# Mutations in a minibinder designed against a NUDIX hydrolase

The target is a NUDIX hydrolase from Candidatus Moranbacteria.

Target sequence: MVIWLEDNFGVHCQNPREGLMAVKVACILIEKEGRILLVKDGDFWSLPGGKIEKGESEIACMKREVAEEICEEVISVTRRLPGLFRGISPTRRKNIEVAVFVGDIAGSGLSQEGEHESCWFAWDNVFSQNLSVITENILKFYLRIKKGE

Starting binder sequence: SLALEYKLAIEQAEGQFAKMKAYYEAVSPKLSPEERKEFDEDFAKAKKHYEKHLADLKYYYDFYAKQ

A model of the two together, with the target as the first chain:
């Protein structure tokens, strides 16, 4: 029996325990000239990143995932956003707990050889895209702290 | 300011836990005894993780609020 639950905490989980447990994820927010780099995962746009593997630091994970997903090298990490971001990954159908870094890559971010399609979205367009709830929340939080300077 | 950023992070963490707790309360009574035992243990672990995370955020909030 599939148990239908509230959004963000198990509405899409395959079993009840996955609504409480969270897969640990690390990702990076890359902003250039008012545009944010996102990657396509299934039908959703998300920040580049993925599951932290056993023994792997958050930064090592994030760098590995960027290399795998878009064939790019992270050249700087300027900060980690405070806190952790939880939500349902619609493609994993599991709760995830996401550490978010802010940084830059060496190239264009648009390699066709990566595992995922990528695209730069301007801030006035990004929220009209099919974002996961957690990606939307991360981007809104980032805008809030940018306005606080 | 960093203090304000950590205040926002605290508010977000509290909201996320409230949703998780509501989910737990809605689902736990519907489970078989064996399933419920594992589910209750998972919630206890998730709650402990949240409490540590919140304590860390409050520590940094207090630190930066005194700068």
């Amino acid at each position: 029996m599939v148990i239908w639950l509230e959004d963000n905490f198990g509405v899409h989980c395959q079993n009840p325990r996955e609504g409480l447990m969270a897969v640990k994820v690390a990702c990076i927010l890359i902003e250039k000239e008012g545009r944010i780099l996102l990657v396509k995962d299934g039908d959703f746009w998300s920040l580049p990143g993925g599951k932290i593997e056993k023994g792997e630091s958050e930064i090592a994970c994030m760098k590995r995932e960027v290399a795998e997903e878009i064939c790019e090298e992270v050249i700087s990490v300027t900060r980690r956003l405070p806190g952790l971001f939880r939500g349902i990954s619609p493609t994993r159908r599991k709760n995830i707990e996401v550490a978010v870094f802010v940084g830059d890559i060496a190239g264009s971010g648009l390699s066709q050889e990566g595992e995922h399609e990528s695209c730069w979205f301007a801030w006035d367009n990004v929220f009209s895209q099919n974002l996961s709830v957690i990606t939307e929340n991360i981007l809104k939080f980032y805008l809030r702290i940018k306005k606080g300077e | 300011s960093l203090a304000l950023e950590y205040k926002l992070a605290i508010e977000q963490a509290e909201g996320q836990f409230a949703k998780m707790k509501a989910y737990y309360e809605a689902v736990s009574p519907k489970l078989s005894p064996e399933e419920r035992k594992e589910f209750d243990e998972d919630f206890a672990k998730a709650k402990k993780h949240y409490e540590k995370h919140l304590a860390d955020l409050k520590y940094y909030y207090d630190f930066y609020a005194k700068q």

Every structure and binding outcome described here is predicted by computation rather than measured.

## Tyr23 to Ala

The Tyr23 to Ala mutant is predicted to bind the target far worse than the starting design. Tyr23, in the binder's first helix, lies against target Leu5, Pro16, Gly19 and Leu20 and hydrogen-bonds to the Pro16 backbone. Alanine contacts only target Trp4. Losing both the broad aromatic surface and the hydrogen bond likely explains the drop. The starting sequence remains the working design.

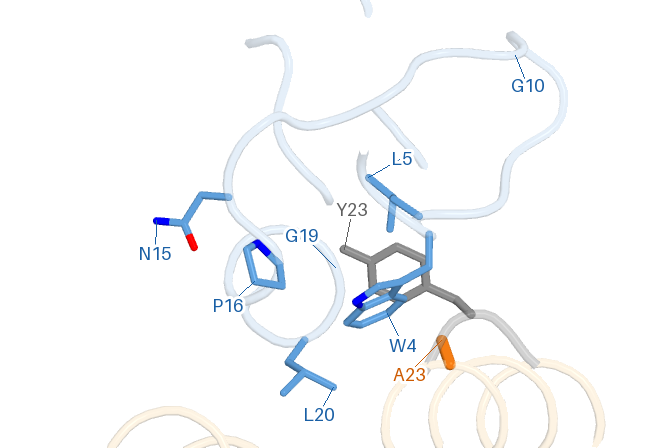
Binder Tyr23 to Ala, with the old side chain gray, the new one orange, and target residues including Trp4, Leu5, Pro16 and Leu20 blue. Only one of the repeated predictions is pictured each time, with dashes for its possible hydrogen bonds; the text follows the consensus of the predictions, so the two can differ.

## Gln16 to Glu, Met20 to Asn and His49 to Glu

Together, Gln16 to Glu, Met20 to Asn and His49 to Glu probably impair binding. In the binder's first helix, Glu16 retains target Arg86, hydrogen-bonds to its backbone and reaches target Phe85. However, Met20 rests against target Phe9 and Leu20, whereas Asn20 only grazes the latter. In the second helix, Glu49 loses histidine's hydrogen bond and packing with target Glu97, whose negative charge may repel it. The individual effects cannot be separated, and none of the mutations is kept.

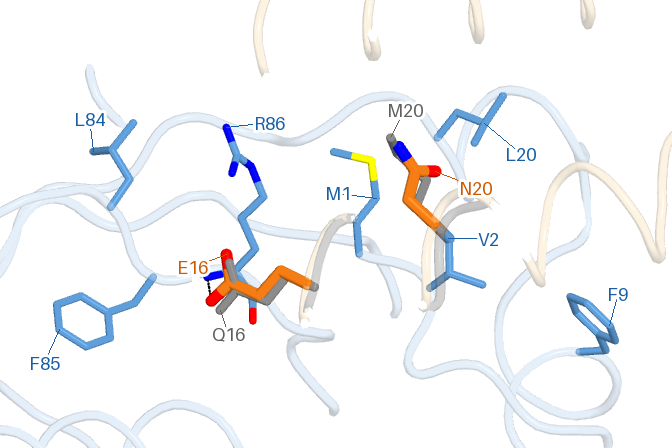
Binder Gln16 to Glu and Met20 to Asn, shown with target Phe9, Leu20, Phe85 and Arg86.

## Leu4 to Phe

In terms of predicted binding, the Leu4 to Phe mutant is improved. Leu4, near the start of the binder's first helix, has no consistent partner, whereas phenylalanine reaches Gly148 and Glu149 at the target's C-terminus. The larger ring plausibly extends the edge of the interface. Phe4 enters the working design.

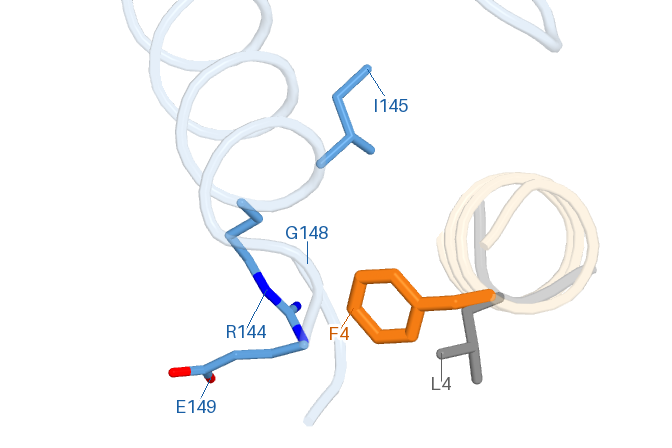
Binder Leu4 to Phe beside target Arg144, Ile145, Gly148 and Glu149.

## Gln16 to Met, Phe39 to Tyr and His53 to Lys

After Gln16 to Met, Phe39 to Tyr and His53 to Lys, the binder is expected to show a large loss in affinity relative to the working design. Met16 adds contacts with target Phe9 and Leu84, and Tyr39 retains phenylalanine's partners. Lys53, in the binder's second helix, gives up target Gly83 and Leu84 and brings a positive charge near target Arg80. Binder Tyr23 also loses its hydrogen bond and its contacts with target Gly19 and Leu20. Repulsion and the disturbance of Tyr23 may both contribute. The mutant is discarded.

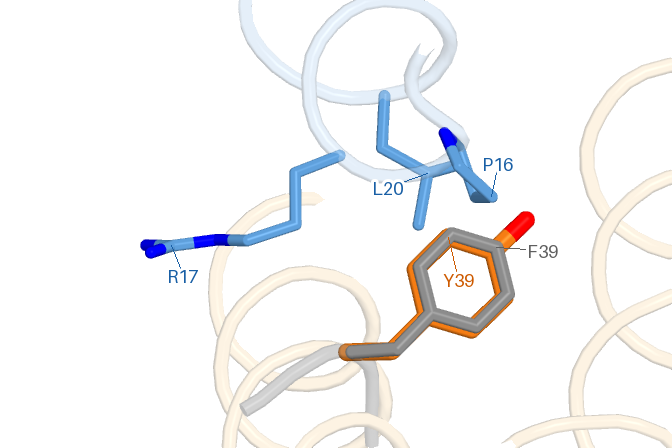
Binder Phe39 to Tyr in the triple mutant, with target Pro16, Arg17 and Leu20.

## Glu11 to Ile

In models of the complex, the Glu11 to Ile mutant binds less favorably than the working design. Neither side chain at this first-helix position makes lasting contact with the target, so the contacts do not explain the result. The binder keeps Glu11.

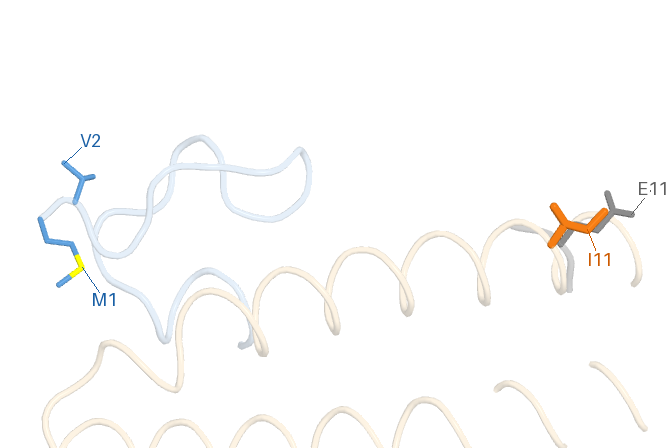
Binder Glu11 to Ile, shown with target Met1 and Val2.

## Phe39 to Tyr

Phe39 to Tyr, placed alone in the working design, causes a large unfavorable shift in predicted binding. Either ring at this second-helix position meets target Pro16, Arg17 and Leu20. With tyrosine, however, binder Tyr23 loses target Leu20, and binder Glu38 loses its packing against target Arg17. The added hydroxyl appears to fit poorly and unsettle its neighbors, which may also have contributed to the earlier triple mutant's decline. Phe39 stays.

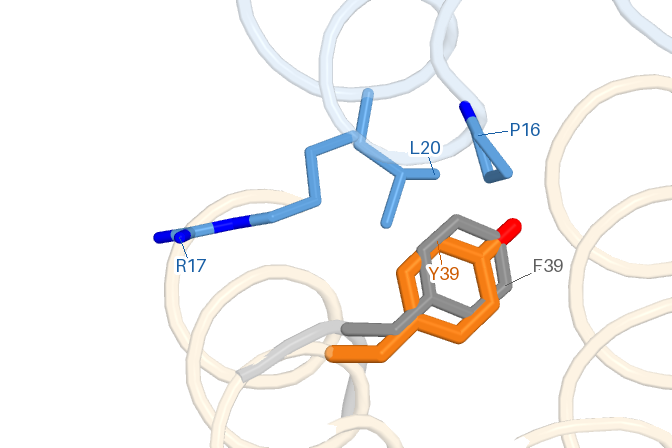
Binder Phe39 to Tyr alone, with target Pro16, Arg17 and Leu20.

## Lys19 to Glu

The Lys19 to Glu mutant is predicted to bind about as well as the working design. This first-helix side chain exchanges contact with target Trp4 for contact with target Leu5. Neither version forms a salt bridge with the target, which may be why charge reversal matters little. The mutation is not carried forward.

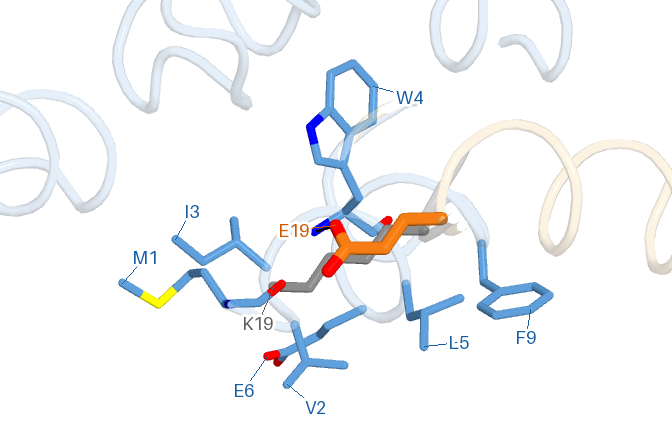
Binder Lys19 to Glu near target Trp4, Leu5, Glu6 and Phe9.

## Glu5 to Arg, Tyr6 to Lys and Leu57 to Met

Combining Glu5 to Arg, Tyr6 to Lys and Leu57 to Met probably impairs binding severely. In the working design, Glu5 forms a salt bridge with target Arg79 and contacts target Ile145, Tyr6 covers target Pro82, and Leu57 brushes target Gly83. The mutant cannot be placed reliably on the target, so its contacts are unknown. Replacing a salt bridge with like charges is a plausible cause, although no mutation is isolated. The working design is unchanged.

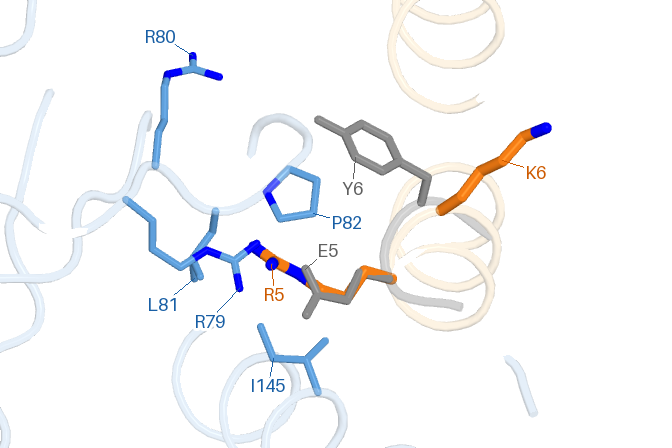
Binder Glu5 to Arg and Tyr6 to Lys, overlaid on the earlier design's pose, with target Arg79, Pro82 and Ile145.

## Glu38 to Asp

Predicted binding of the Glu38 to Asp mutant is essentially unchanged. From the binder's second helix, either acid lies against target Arg17 and forms a salt bridge with it. The flexible arginine can apparently accommodate a shorter partner of the same charge. Glu38 is retained.

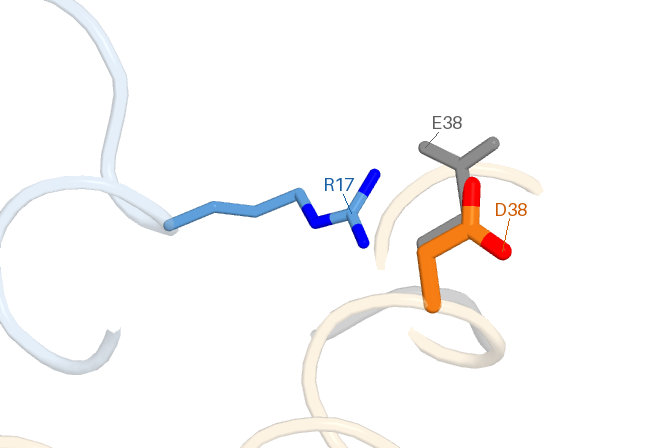
Binder Glu38 to Asp beside target Arg17.

## Gln12 to Asn, Phe39 to Ile and Ala46 to Val

After Gln12 to Asn, Phe39 to Ile and Ala46 to Val, the binder is expected to gain affinity over the working design. Asn12, in the first helix, trades contact with target Phe85 for a hydrogen bond to the backbone of target Leu84. In the second helix, Ile39 keeps target Pro16 and Leu20 but releases Arg17, while Val46 settles against target Leu20, which alanine scarcely reaches. Binder Met20 also gains contact with target Arg86.

A closer nonpolar fit around target Leu20 may contribute, but no single mutation can be credited. All three enter the working design.

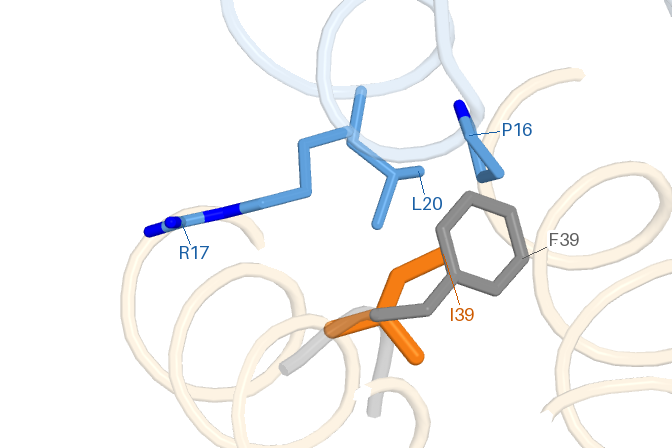
Binder Phe39 to Ile with target Pro16, Arg17 and Leu20.

## Ala9 to Ile

In the modelled complex, the Ala9 to Ile mutant binds far less favorably than the working design. Ala9, in the binder's first helix, fits against target Pro82 and Phe141. The mutant has no dependable bound arrangement, suggesting that a branched side chain is too bulky for a space that suits a methyl group. Ala9 stays.

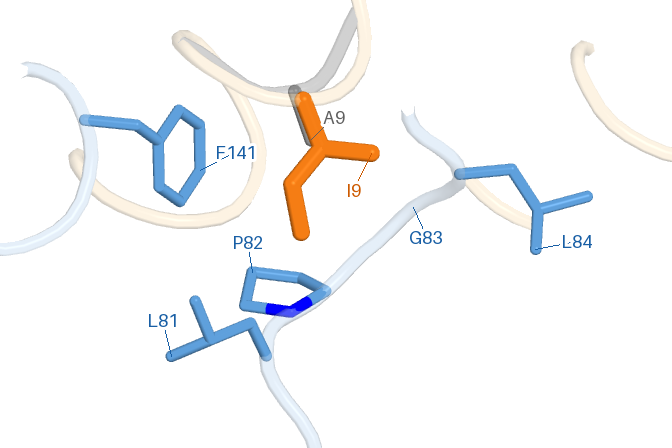
Binder Ala9 to Ile, overlaid on the earlier design's pose, with target Pro82, Leu84 and Phe141.

## Ala9 to Lys

Introduced into the working design, Ala9 to Lys shifts predicted binding sharply for the worse. Again the binder's placement is uncertain, so what replaces alanine's contacts with target Pro82 and Phe141 is unknown. Since nonpolar and charged replacements both fare badly, size is the simplest shared explanation. The mutation is dropped.

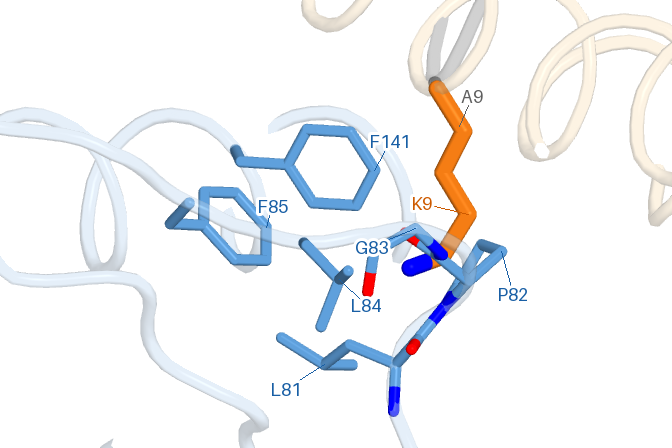
Binder Ala9 to Lys, overlaid on the earlier design's pose, with target Pro82, Phe85 and Phe141.

## Met20 to Gln

The Met20 to Gln mutant is computed to bind about as well as the working design. At this stage, binder Met20 lies against target Arg86. Glutamine preserves that contact and hydrogen-bonds to the backbone of target Leu20. Binder Gln16 also gains a hydrogen bond to the Arg86 backbone, and binder Tyr23 gains packing with target Pro16. The new interactions may merely repay the cost of removing polar groups from water. Gln20 is not adopted.

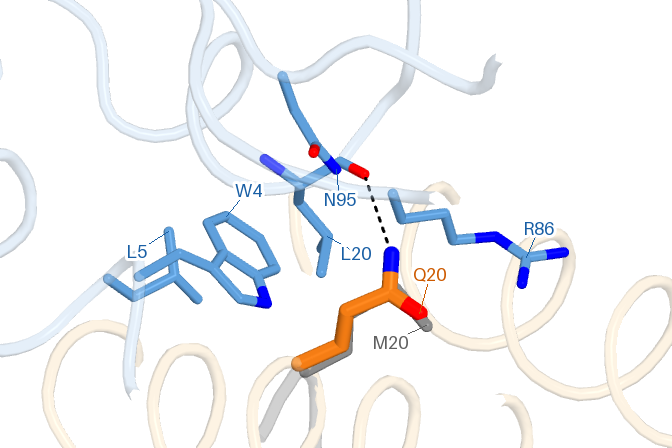
Binder Met20 to Gln among target Trp4, Leu20, Arg86 and Asn95.

## Lys19 to Met

Lys19 to Met probably makes no appreciable difference to binding. Binder Lys19 now rests against target Phe9. Methionine only skims that ring, while binder Tyr23 gains contact with it. As with glutamate, the result suggests that little depends on a positive charge here. Lys19 remains.

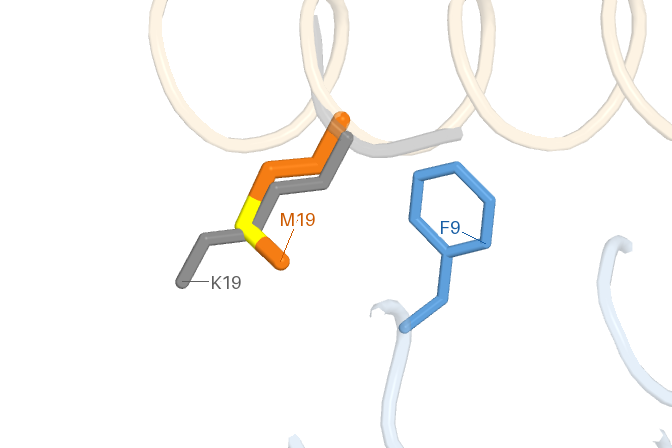
Binder Lys19 to Met beside target Phe9.

## Met20 to Glu

For the Met20 to Glu mutant, predicted binding is improved. Glutamate turns methionine's contact with target Arg86, a strand residue, into a salt bridge. Binder Tyr50 newly meets target Leu84 and hydrogen-bonds to Arg86, and binder His53 gains a hydrogen bond to the backbone of target Gly83, although binder Asn12 loses its bond to target Leu84. Because the similarly sized but neutral glutamine gives no gain, the negative charge is the likely cause. Glu20 joins the working design.

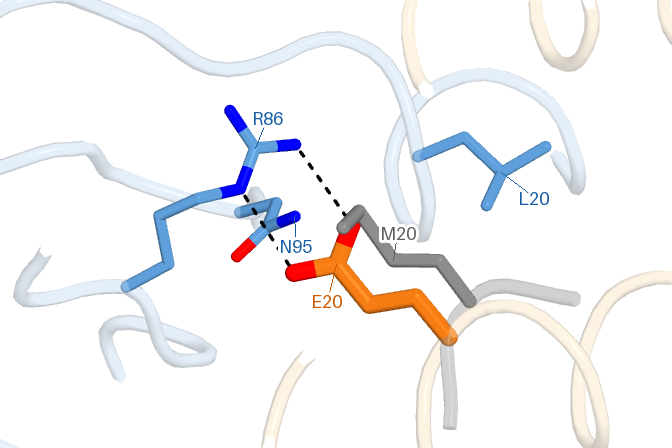
Binder Met20 to Glu with target Leu20, Arg86 and Asn95.

## His53 to Gly

After His53 to Gly, the binder shows a predicted gain in affinity over the working design. His53 lies against the target loop at Gly83 and Leu84 and hydrogen-bonds to the backbone of both. Glycine makes only glancing contact with Leu84, which now meets binder Ala13. The lost contacts do not explain the gain, though removing the ring may let the loop settle against the first helix. Gly53 is carried forward.

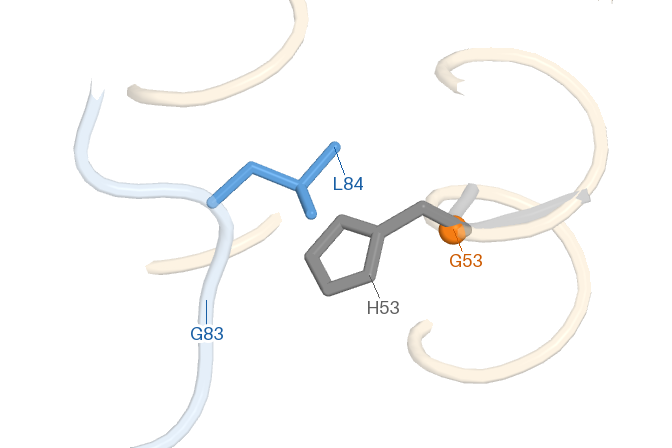
Binder His53 to Gly beside target Gly83 and Leu84.

## Lys30 to Arg

In the computed complex, the Lys30 to Arg mutant binds about as favorably as the working design. Lys30, at the end of the binder's first helix, has no stable target partner, whereas arginine reaches target Ile3. This peripheral contact seems to add little, and Lys30 is kept.

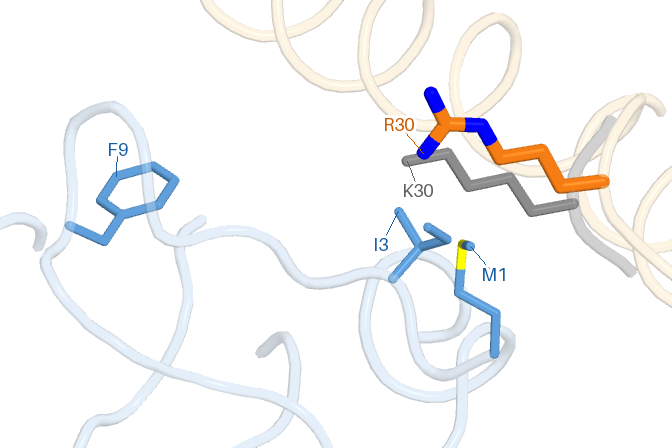
Binder Lys30 to Arg with target Met1, Ile3 and Phe9.

## The final design and what the target favors

The best design carries Leu4 to Phe, Gln12 to Asn, Met20 to Glu, Phe39 to Ile, Ala46 to Val and His53 to Gly. It is predicted to bind far better than the starting design, and its interface is modelled with confidence.

Final binder sequence: SLAFEYKLAIENAEGQFAKEKAYYEAVSPKLSPEERKEIDEDFAKVKKHYEKGLADLKYYYDFYAKQ

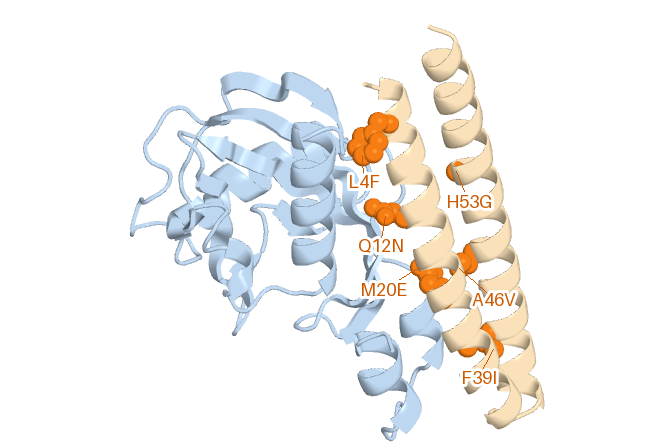
The whole final complex, with the target pale blue, the binder pale orange and the side chains that differ from the start as orange spheres.

The predictions favor close, largely nonpolar packing around target Pro16 and Leu20. Binder Tyr23 is central, supplying an aromatic ring and a hydrogen bond to the target backbone, with support from binder Tyr24, Val27, Leu31, Ile39, Phe43 and Val46. Near target Pro82 and Phe141, they favor a small alanine at binder position 9, accompanied by binder Tyr6 and Leu8. Phenylalanine at binder position 4 reaches the target's C-terminus, and glycine is preferred to histidine at position 53.

The favored design also matches target arginines with acids: binder Glu5 with Arg79, binder Glu20 with Arg86, and binder Glu38 and Asp42 with Arg17. Only at position 20 is the benefit of charge isolated. Binder His49 and Tyr50 add hydrogen bonds to target Glu97 and Arg86, respectively. Binder positions 19, 30 and 38 tolerate the replacements tried.

On the binder, the predictions argue against truncating Tyr23, enlarging Ala9, or placing tyrosine at position 39 or isoleucine at position 11. Less directly, the combined mutants caution against positive charges near target Arg79 and Arg80 and a negative charge near target Glu97.